# Substitutions in a minibinder against a tetratricopeptide repeat protein

Our target was a tetratricopeptide repeat protein from a Spirochaetota bacterium: MIKKFLKYYIILFLLLQSAWAQLTNTIIEENREFWNTLIQNITISNKNLLYASYIAYKDKLYDLSIDSFQECINQNTDNQVIQGIANYYIGKNFYNLGEYKKAVLYFLATERYTMDQYTYIKAAALINASVCYIQINDTVMAKTYLQKSMQYDTEGAYKTTIETLLQSLKDN

The starting design was an 81-residue minibinder: MSEEEIKKFYEKLRKGFEKAKKKAKSKEEKKAYEEAIKFADKMEKKGVSDPEEIAELVLKLEEAPRKVFARELIKIYKKEA

This is the structural model for those sequences.
Amino acid sequence: MIKKFLKYYIILFLLLQSAWAQLTNTIIEENREFWNTLIQNITISNKNLLYASYIAYKDKLYDLSIDSFQECINQNTDNQVIQGIANYYIGKNFYNLGEYKKAVLYFLATERYTMDQYTYIKAAALINASVCYIQINDTVMAKTYLQKSMQYDTEGAYKTTIETLLQSLKDN
Amino acid sequence: MSEEEIKKFYEKLRKGFEKAKKKAKSKEEKKAYEEAIKFADKMEKKGVSDPEEIAELVLKLEEAPRKVFARELIKIYKKEA
Repeated sequence: MIKKFLKYYIILFLLLQSAWAQLTNTIIEENREFWNTLIQNITISNKNLLYASYIAYKDKLYDLSIDSFQECINQNTDNQVIQGIANYYIGKNFYNLGEYKKAVLYFLATERYTMDQYTYIKAAALINASVCYIQINDTVMAKTYLQKSMQYDTEGAYKTTIETLLQSLKDN
Repeated sequence: MSEEEIKKFYEKLRKGFEKAKKKAKSKEEKKAYEEAIKFADKMEKKGVSDPEEIAELVLKLEEAPRKVFARELIKIYKKEA
């Protein structure tokens, strides 16, 4: 009985650890509808490279995807739409490589370059930056960016995610 | 894209797959390129030229041919840039 009871406590602890790991790995995922809203007015050449870079990201070809999205940026330094999309996915590529400090820089660049009317994208980028800070055990910066992301998330798209992450960080 | 531009695009794509297939070291890689070539032929016959439609169709492929498609698309599009 006691060994069986201890086994269930160990299993419960592992389930809680899995839930915490899942929460700290909550990178905001976008679908193709997100893309379609932003890229309606960019050239076919820019669409081609953006979509190919995205396919590489989805196939876990992270270095290729980073290089290709960077090419999008390099050819379009004054295009805020391309800057926002490319920086966002470069950040996601670095996150998947475990390079969290680099990923933060690109998510902050996403927030900077994304046009002001796309507040849900700015919120997503800052949530992703905060998750990067959680991964490197910087609770202060994680909380800071979660609070800033809440200011952007006026429609409440990420309300539950933001509140759950903030609640978990209060005990630290 | 014009019909001539579409034919030229898919010709570049198939040539890239054939070149890479010759360098492939495994049966699985060679099969991935063969599947990618067949799929490119289907897309050309339908006149697919819209970047979003190309991406949607490629994303429906199995992982192996999808990866080789991504590599060749990027090679082509970087040169056009």

Every structure and every verdict on binding was a computed prediction, not a measurement.

## Glu56Asp + Ala70Leu

The first step changed the binder's Glu56, on helix 3, which formed a salt bridge with target Arg32, and its Ala70, on helix 4, which rested against target Ile55.

Taken as a pair, the substitutions appeared to favor predicted binding, and this design became the baseline. Asp56 kept the bridge, while Leu70 reached target Asp59 as well as Ile55. Binder Glu52 also gained contact with target Arg32 and a hydrogen bond to Tyr51. Leucine may have filled space that alanine left open, though either substitution could have been responsible.

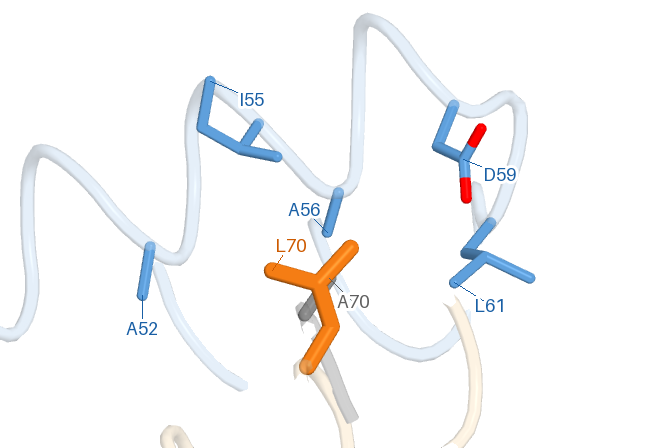
Ala70Leu, with the old side chain in gray, the new one in orange, and target residues including Ile55 and Asp59 in blue. The close-ups each come from a single predicted structure, whose polar contacts are dashed; only those that persist from model to model count as bonds in the text.

## Ala55Gly + Glu80Met

On helix 3, binder Ala55 sat against target Tyr51 and Ile55. On helix 4, binder Glu80 only grazed target Ser45.

As far as binding went, this pair was predicted to be detrimental, and the baseline stayed. Gly55 kept just a faint touch on target Ile55, and Met80 remained peripheral. Glycine probably cost both packing and helix stability, although its effect was not isolated.

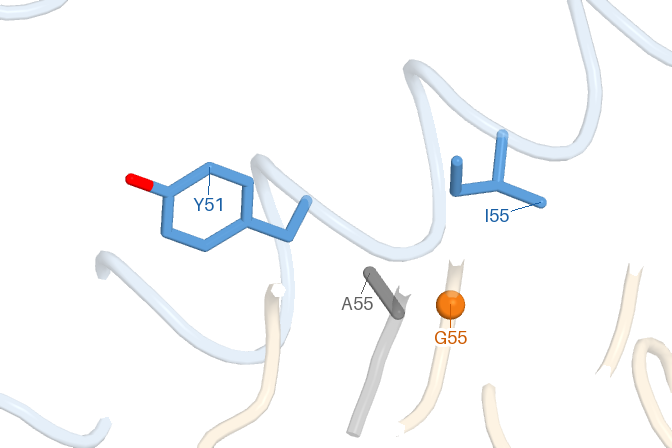
Ala55Gly beside target Tyr51 and Ile55.

## Glu52Asp + Ile74Tyr

Binder Glu52, on helix 3, formed a salt bridge with target Arg32 and hydrogen bonds with Asn36 and Tyr51. Binder Ile74, on helix 4, nestled among target Ala52, Leu64 and Ser68.

The verdict was that the pair seemed to hurt predicted binding badly, and it was dropped. The binder could no longer be placed reliably, so there were no new contacts to read. Aspartate may have been too short, or tyrosine too bulky.

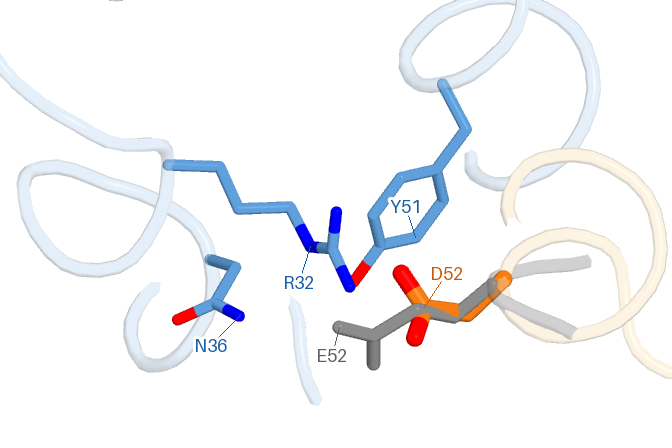
Glu52Asp, laid onto the earlier design's pose, with target Arg32, Asn36 and Tyr51.

## Glu52Val

This step changed only binder Glu52, the polar partner of target Arg32, Asn36 and Tyr51.

Taken on its own, Glu52Val appeared to disfavor modelled binding and was not kept. Valine still leaned on target Tyr51, but its side chain could supply neither a salt bridge nor hydrogen bonds, which likely explained the loss. Farther away, binder Pro51 lost target Lys47, and binder Lys78 lost a bridge to target Asp67.

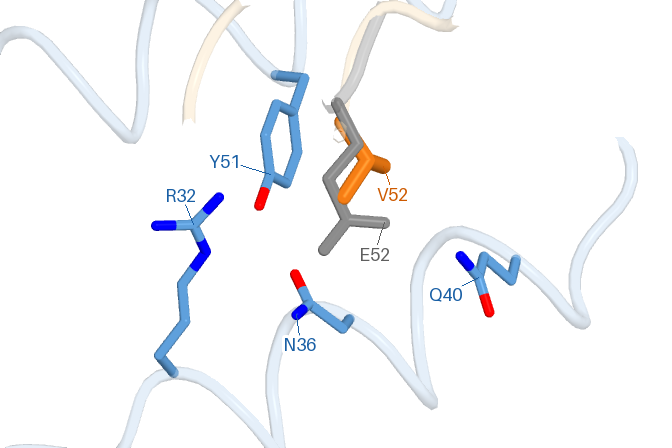
Glu52Val among target Arg32, Asn36, Gln40 and Tyr51.

## Asp56Gln + Ala81Tyr

Binder Asp56 paired its charge with target Arg32. Ala81, in the binder's terminal loop, made a backbone hydrogen bond with target Gln75.

For binding the target, the combination was computed to be strongly detrimental, so the baseline held. Gln56 touched target Arg32 without a salt bridge, and Tyr81 lay against target Asn46 and Gln75. The added contact at the tail perhaps could not repay the lost charge pair, or the tyrosine may itself have been a burden.

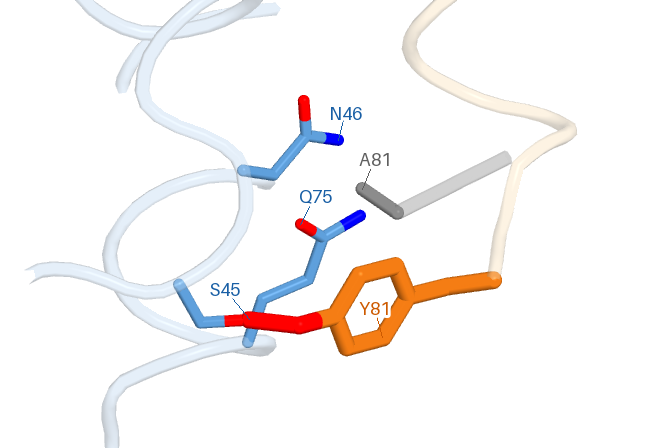
Ala81Tyr near target Ser45, Asn46 and Gln75, with the old binder laid onto the new pose.

## Leu59His + Lys67Met

Binder Leu59, on helix 3, touched target Ile55, while binder Lys67, on helix 4, lay along target Asp59 and Leu61.

Here the reading was that the pair seemed to hurt predicted binding, and it was set aside. His59 kept target Ile55 and added a hydrogen bond to Asp59, whereas Met67 retained only target Leu61. So a new hydrogen bond did not guarantee a better design, and the contacts gave no clear cause.

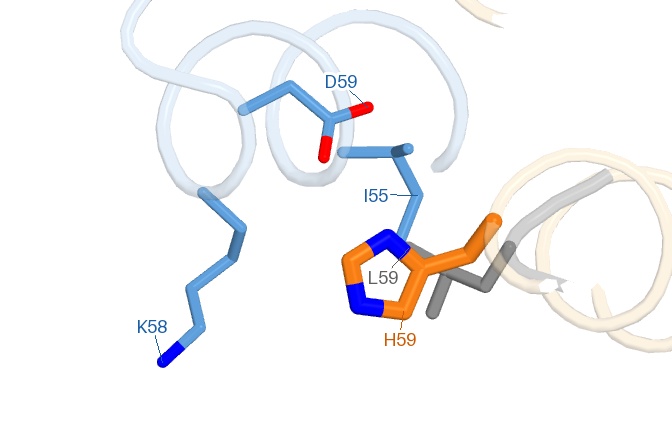
Leu59His with target Ile55, Lys58 and Asp59.

## Glu52Thr

Threonine then replaced binder Glu52, whose carboxylate engaged target Arg32, Asn36 and Tyr51.

By itself, Glu52Thr appeared to disfavor computed binding strongly, and the baseline was unchanged. Threonine only brushed target Arg32 and Tyr51. Being polar was evidently not enough: like valine, it probably lacked the reach and charge that suited this site.

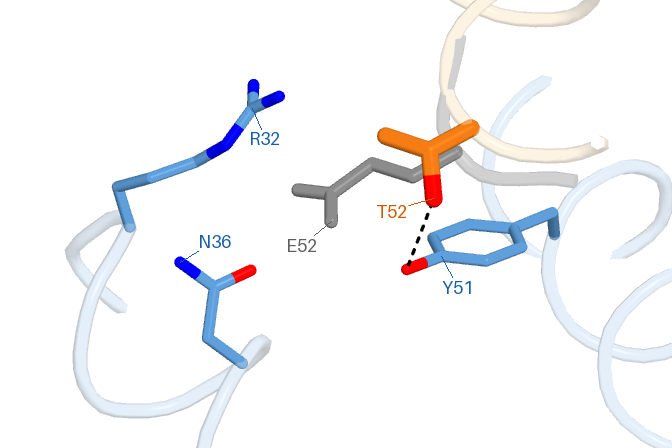
Glu52Thr facing target Arg32, Asn36 and Tyr51.

## Leu59Gln + Lys67Asn

This step put amides in place of binder Leu59, which met target Ile55, and binder Lys67, which met target Asp59 and Leu61.

As far as binding went, the pair was predicted to be beneficial, and it joined the baseline. Gln59 still touched target Ile55, and Asn67 touched only target Leu61, so the contacts did not explain the gain. Neutral polar groups may have suited partly exposed positions, but neither substitution could be credited alone.

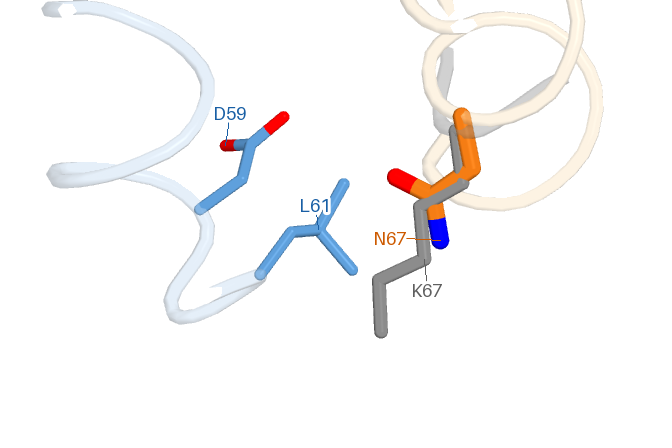
Lys67Asn next to target Asp59 and Leu61.

## Leu70Ile

In this baseline, binder Leu70 rested only on target Ile55. The step exchanged it for its isomer, isoleucine.

The verdict on Leu70Ile was that it seemed to help predicted binding, and it was carried forward. Ile70 fitted against target Ile55, Ala56, Asp59 and Leu61. Among other shifts, binder Val58 gained contact with target Ile55, and binder Tyr77 gained a backbone hydrogen bond to target Asn46. With size unchanged, branching nearer the backbone probably matched this largely hydrophobic patch better.

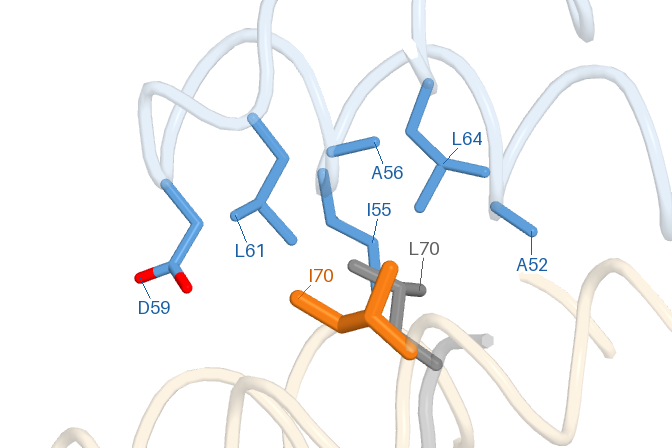
Leu70Ile amid target Ala52, Ile55, Ala56, Asp59, Leu61 and Leu64.

## Pro51His + Ile70Phe

Binder Pro51, on helix 3, was tucked against target Lys47, Asn48 and Tyr51. Binder Ile70 covered target Ile55, Ala56, Asp59 and Leu61.

Taken together, the substitutions appeared to disfavor modelled binding heavily and were discarded. His51 kept only target Asn48, and Phe70 only target Ile55 and Leu61. Binder Glu52 also lost its links to target Arg32 and Asn36. Either larger ring might have nudged the binder out of register.

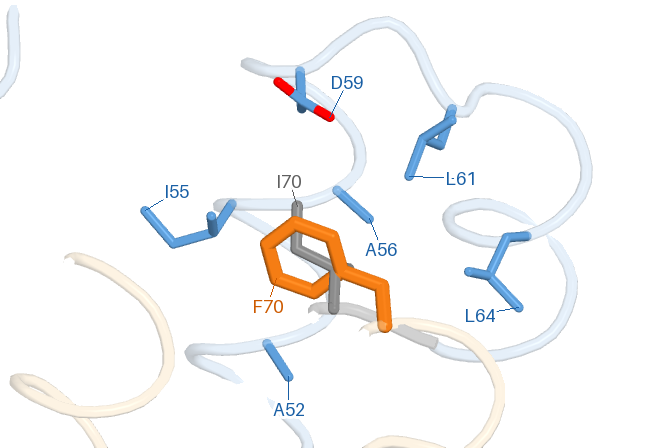
Ile70Phe with target residues including Ile55, Ala56, Asp59 and Leu61.

## Glu52Met + Leu73Pro

Binder Glu52 contacted target Arg32, Asn36 and Tyr51, close to the like charge of target Glu33. Binder Leu73, on helix 4, scarcely reached target Ala52.

In terms of binding, this pair was predicted to be severely detrimental, and the baseline stood. No dependable arrangement of the complex emerged. Methionine removed the charge facing target Arg32, and proline may have disrupted the helix, but both explanations remained inferences.

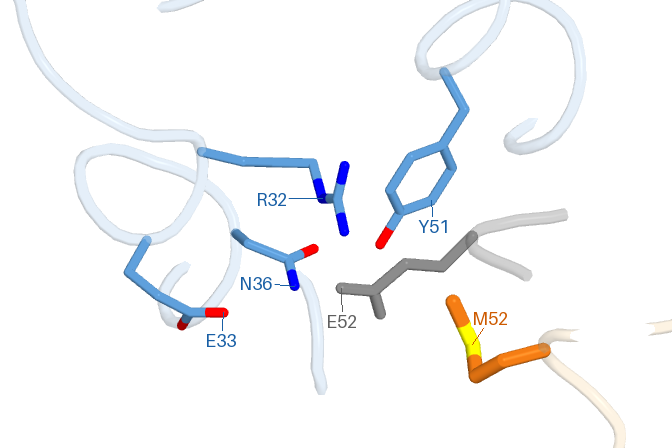
Glu52Met, placed on the earlier design's pose, with target Arg32, Glu33, Asn36 and Tyr51.

## Pro51His

This time the only change was at binder Pro51, the neighbor of target Lys47, Asn48 and Tyr51.

The reading for Pro51His was that it seemed to hurt computed binding greatly, so proline stayed. Histidine kept those neighbors and even hydrogen-bonded to target Asn48. But binder Glu52 lost its bridge to target Arg32, and binder Val58 lost target Ile55. A local gain apparently came at the price of how helix 3 sat.

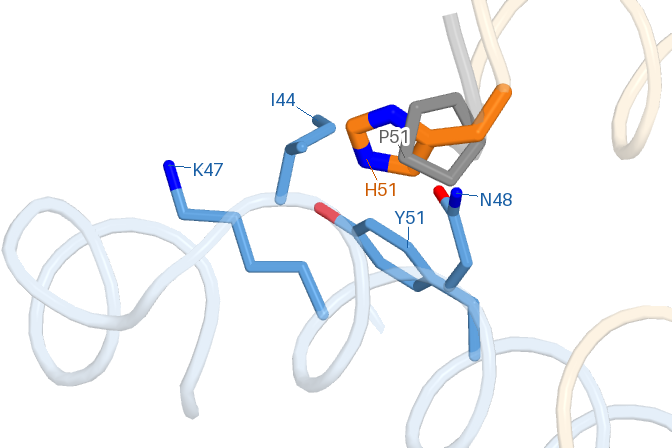
Pro51His beside target Ile44, Lys47, Asn48 and Tyr51.

## Val58Met + Arg71Pro

Binder Val58, on helix 3, touched target Ile55, and binder Arg71, on helix 4, touched target Leu64.

As a pair, these substitutions appeared to disfavor predicted binding sharply and were left behind. Both new residues kept the old partners, but binder Gln59 lost target Ile55, and binder Tyr77 lost its hydrogen bond to target Asn46. Proline, lacking a backbone amide hydrogen, may have strained helix 4, though methionine's extra length could also have mattered.

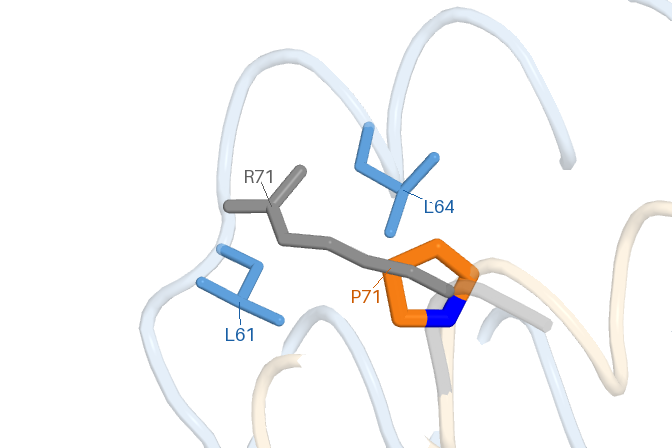
Arg71Pro near target Leu61 and Leu64.

## Arg66Glu + Ile70Phe

Both positions lay on the binder's helix 4. Arg66 formed a salt bridge with target Asp59, and Ile70 met target Ile55, Ala56, Asp59 and Leu61.

Where binding was concerned, the pair was computed to be highly detrimental, and it was not adopted. The binder's position became too uncertain to assign contacts. Glutamate would be expected to repel target Asp59, and phenylalanine may have crowded the patch, although it was never tried alone.

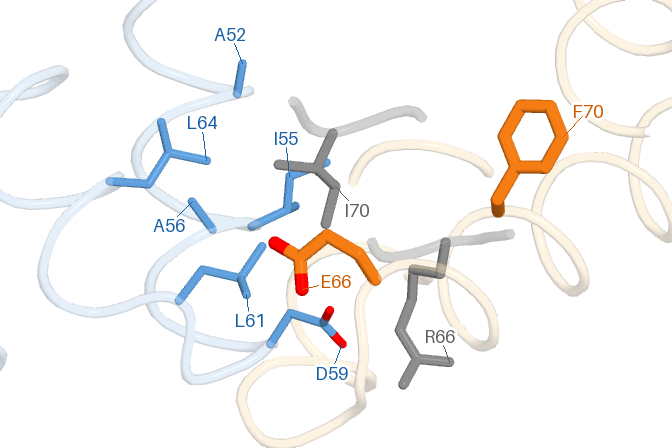
Arg66Glu + Ile70Phe, laid onto the earlier design's pose, with target residues including Ile55, Asp59 and Leu61.

## Gln59Lys

Binder Gln59 rested against target Ile55, and this step gave the position a positive charge.

The verdict was that Gln59Lys seemed to hurt modelled binding, so glutamine remained. Lysine left target Ile55 and sat near target Arg32, suggesting a penalty from repulsion as well as lost packing. Binder Tyr77 and Lys78 also lost contacts with target Asn46 and Leu49, respectively.

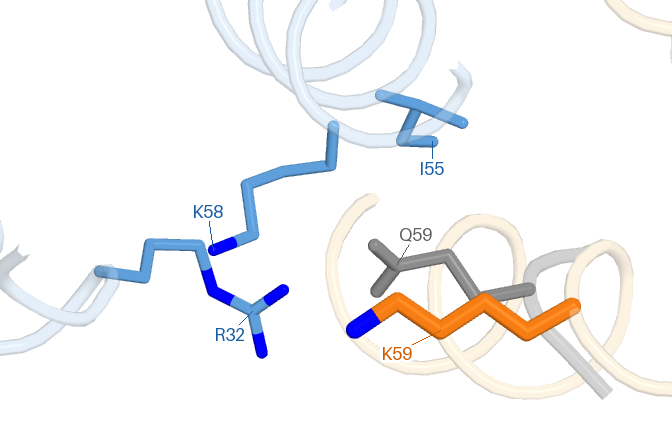
Gln59Lys with target Arg32, Ile55 and Lys58.

## Val58Pro + Ile74Glu

Binder Val58 leaned on target Ile55, while binder Ile74 sat among target Leu49, Ala52, Leu64 and Ser68.

Taken together, these appeared to disfavor predicted binding by a wide margin, and the baseline held. The modelled complex was too doubtful to interpret. Plausibly, proline distorted helix 3, or glutamate paid heavily for bringing a charge into a mostly nonpolar site.

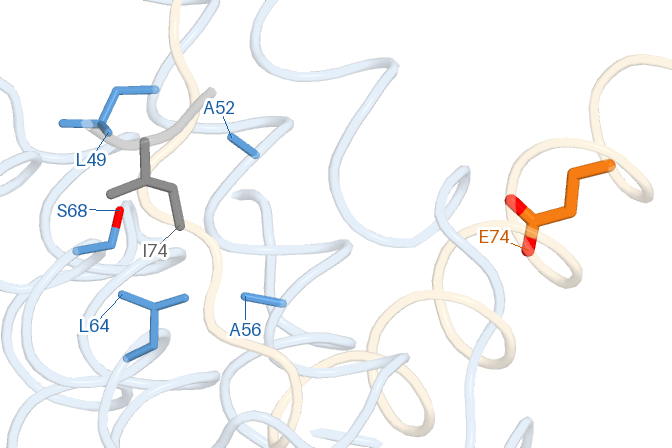
Ile74Glu, placed on the earlier design's pose, among target Leu49, Ala52, Ala56, Leu64 and Ser68.

## Pro51Asp + Gln59His

Binder Pro51 lay against target Lys47, Asn48 and Tyr51, and binder Gln59 against target Ile55.

As far as binding went, the pair was predicted to be very detrimental and was dropped. Asp51 only skimmed target Asn48 and Tyr51, and His59 traded target Ile55 for a hydrogen bond to Asp59. Binder Glu52 lost its bridge to target Arg32, as it had whenever Pro51 was replaced, suggesting that the proline helped position its neighbor.

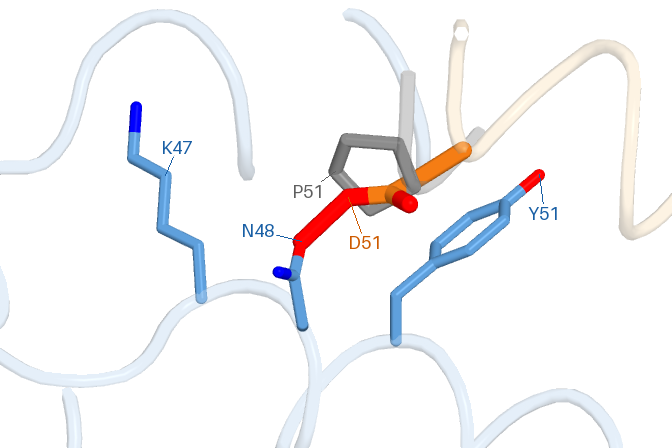
Pro51Asp next to target Lys47, Asn48 and Tyr51.

## Glu56Asp + Leu59Gln + Lys67Asn + Ala70Ile

The best design overall was the baseline left by the Leu70Ile step. It had a confidently modelled interface and was predicted to bind far better than the start.

Its sequence was: MSEEEIKKFYEKLRKGFEKAKKKAKSKEEKKAYEEAIKFADKMEKKGVSDPEEIADLVQKLEEAPRNVFIRELIKIYKKEA

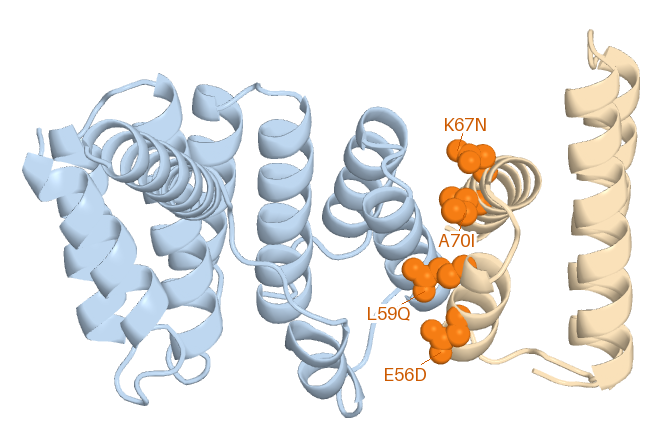
The whole final complex, with the target in pale blue, the binder in pale orange, and side chains that differ from the start as orange spheres.

So what did this target want? On the binder's helix 3, the predictions favored a compact proline at 51 against target Lys47, Asn48 and Tyr51, then a long, acidic glutamate at 52 reaching target Arg32 and Asn36. Single substitutions supported both. Binder Asp56 added another charge pair with target Arg32, while binder Ala55, Val58 and a neutral Gln59 gathered around target Ile55.

On helix 4, they favored isoleucine over leucine at 70. The best design also kept hydrophobic Ile74 and Tyr77 against target Leu49 and Ala52, positive Arg66 opposite target Asp59, and Asn67 beside target Leu61, though none of these was tested alone.

The predictions argued against replacing binder Pro51, stripping the charge from 52, or putting lysine at 59. More tentatively, since the evidence came from paired substitutions, they argued against glycine or proline within the helices, aromatic rings at 70 or 74, and acids at 66 or 74.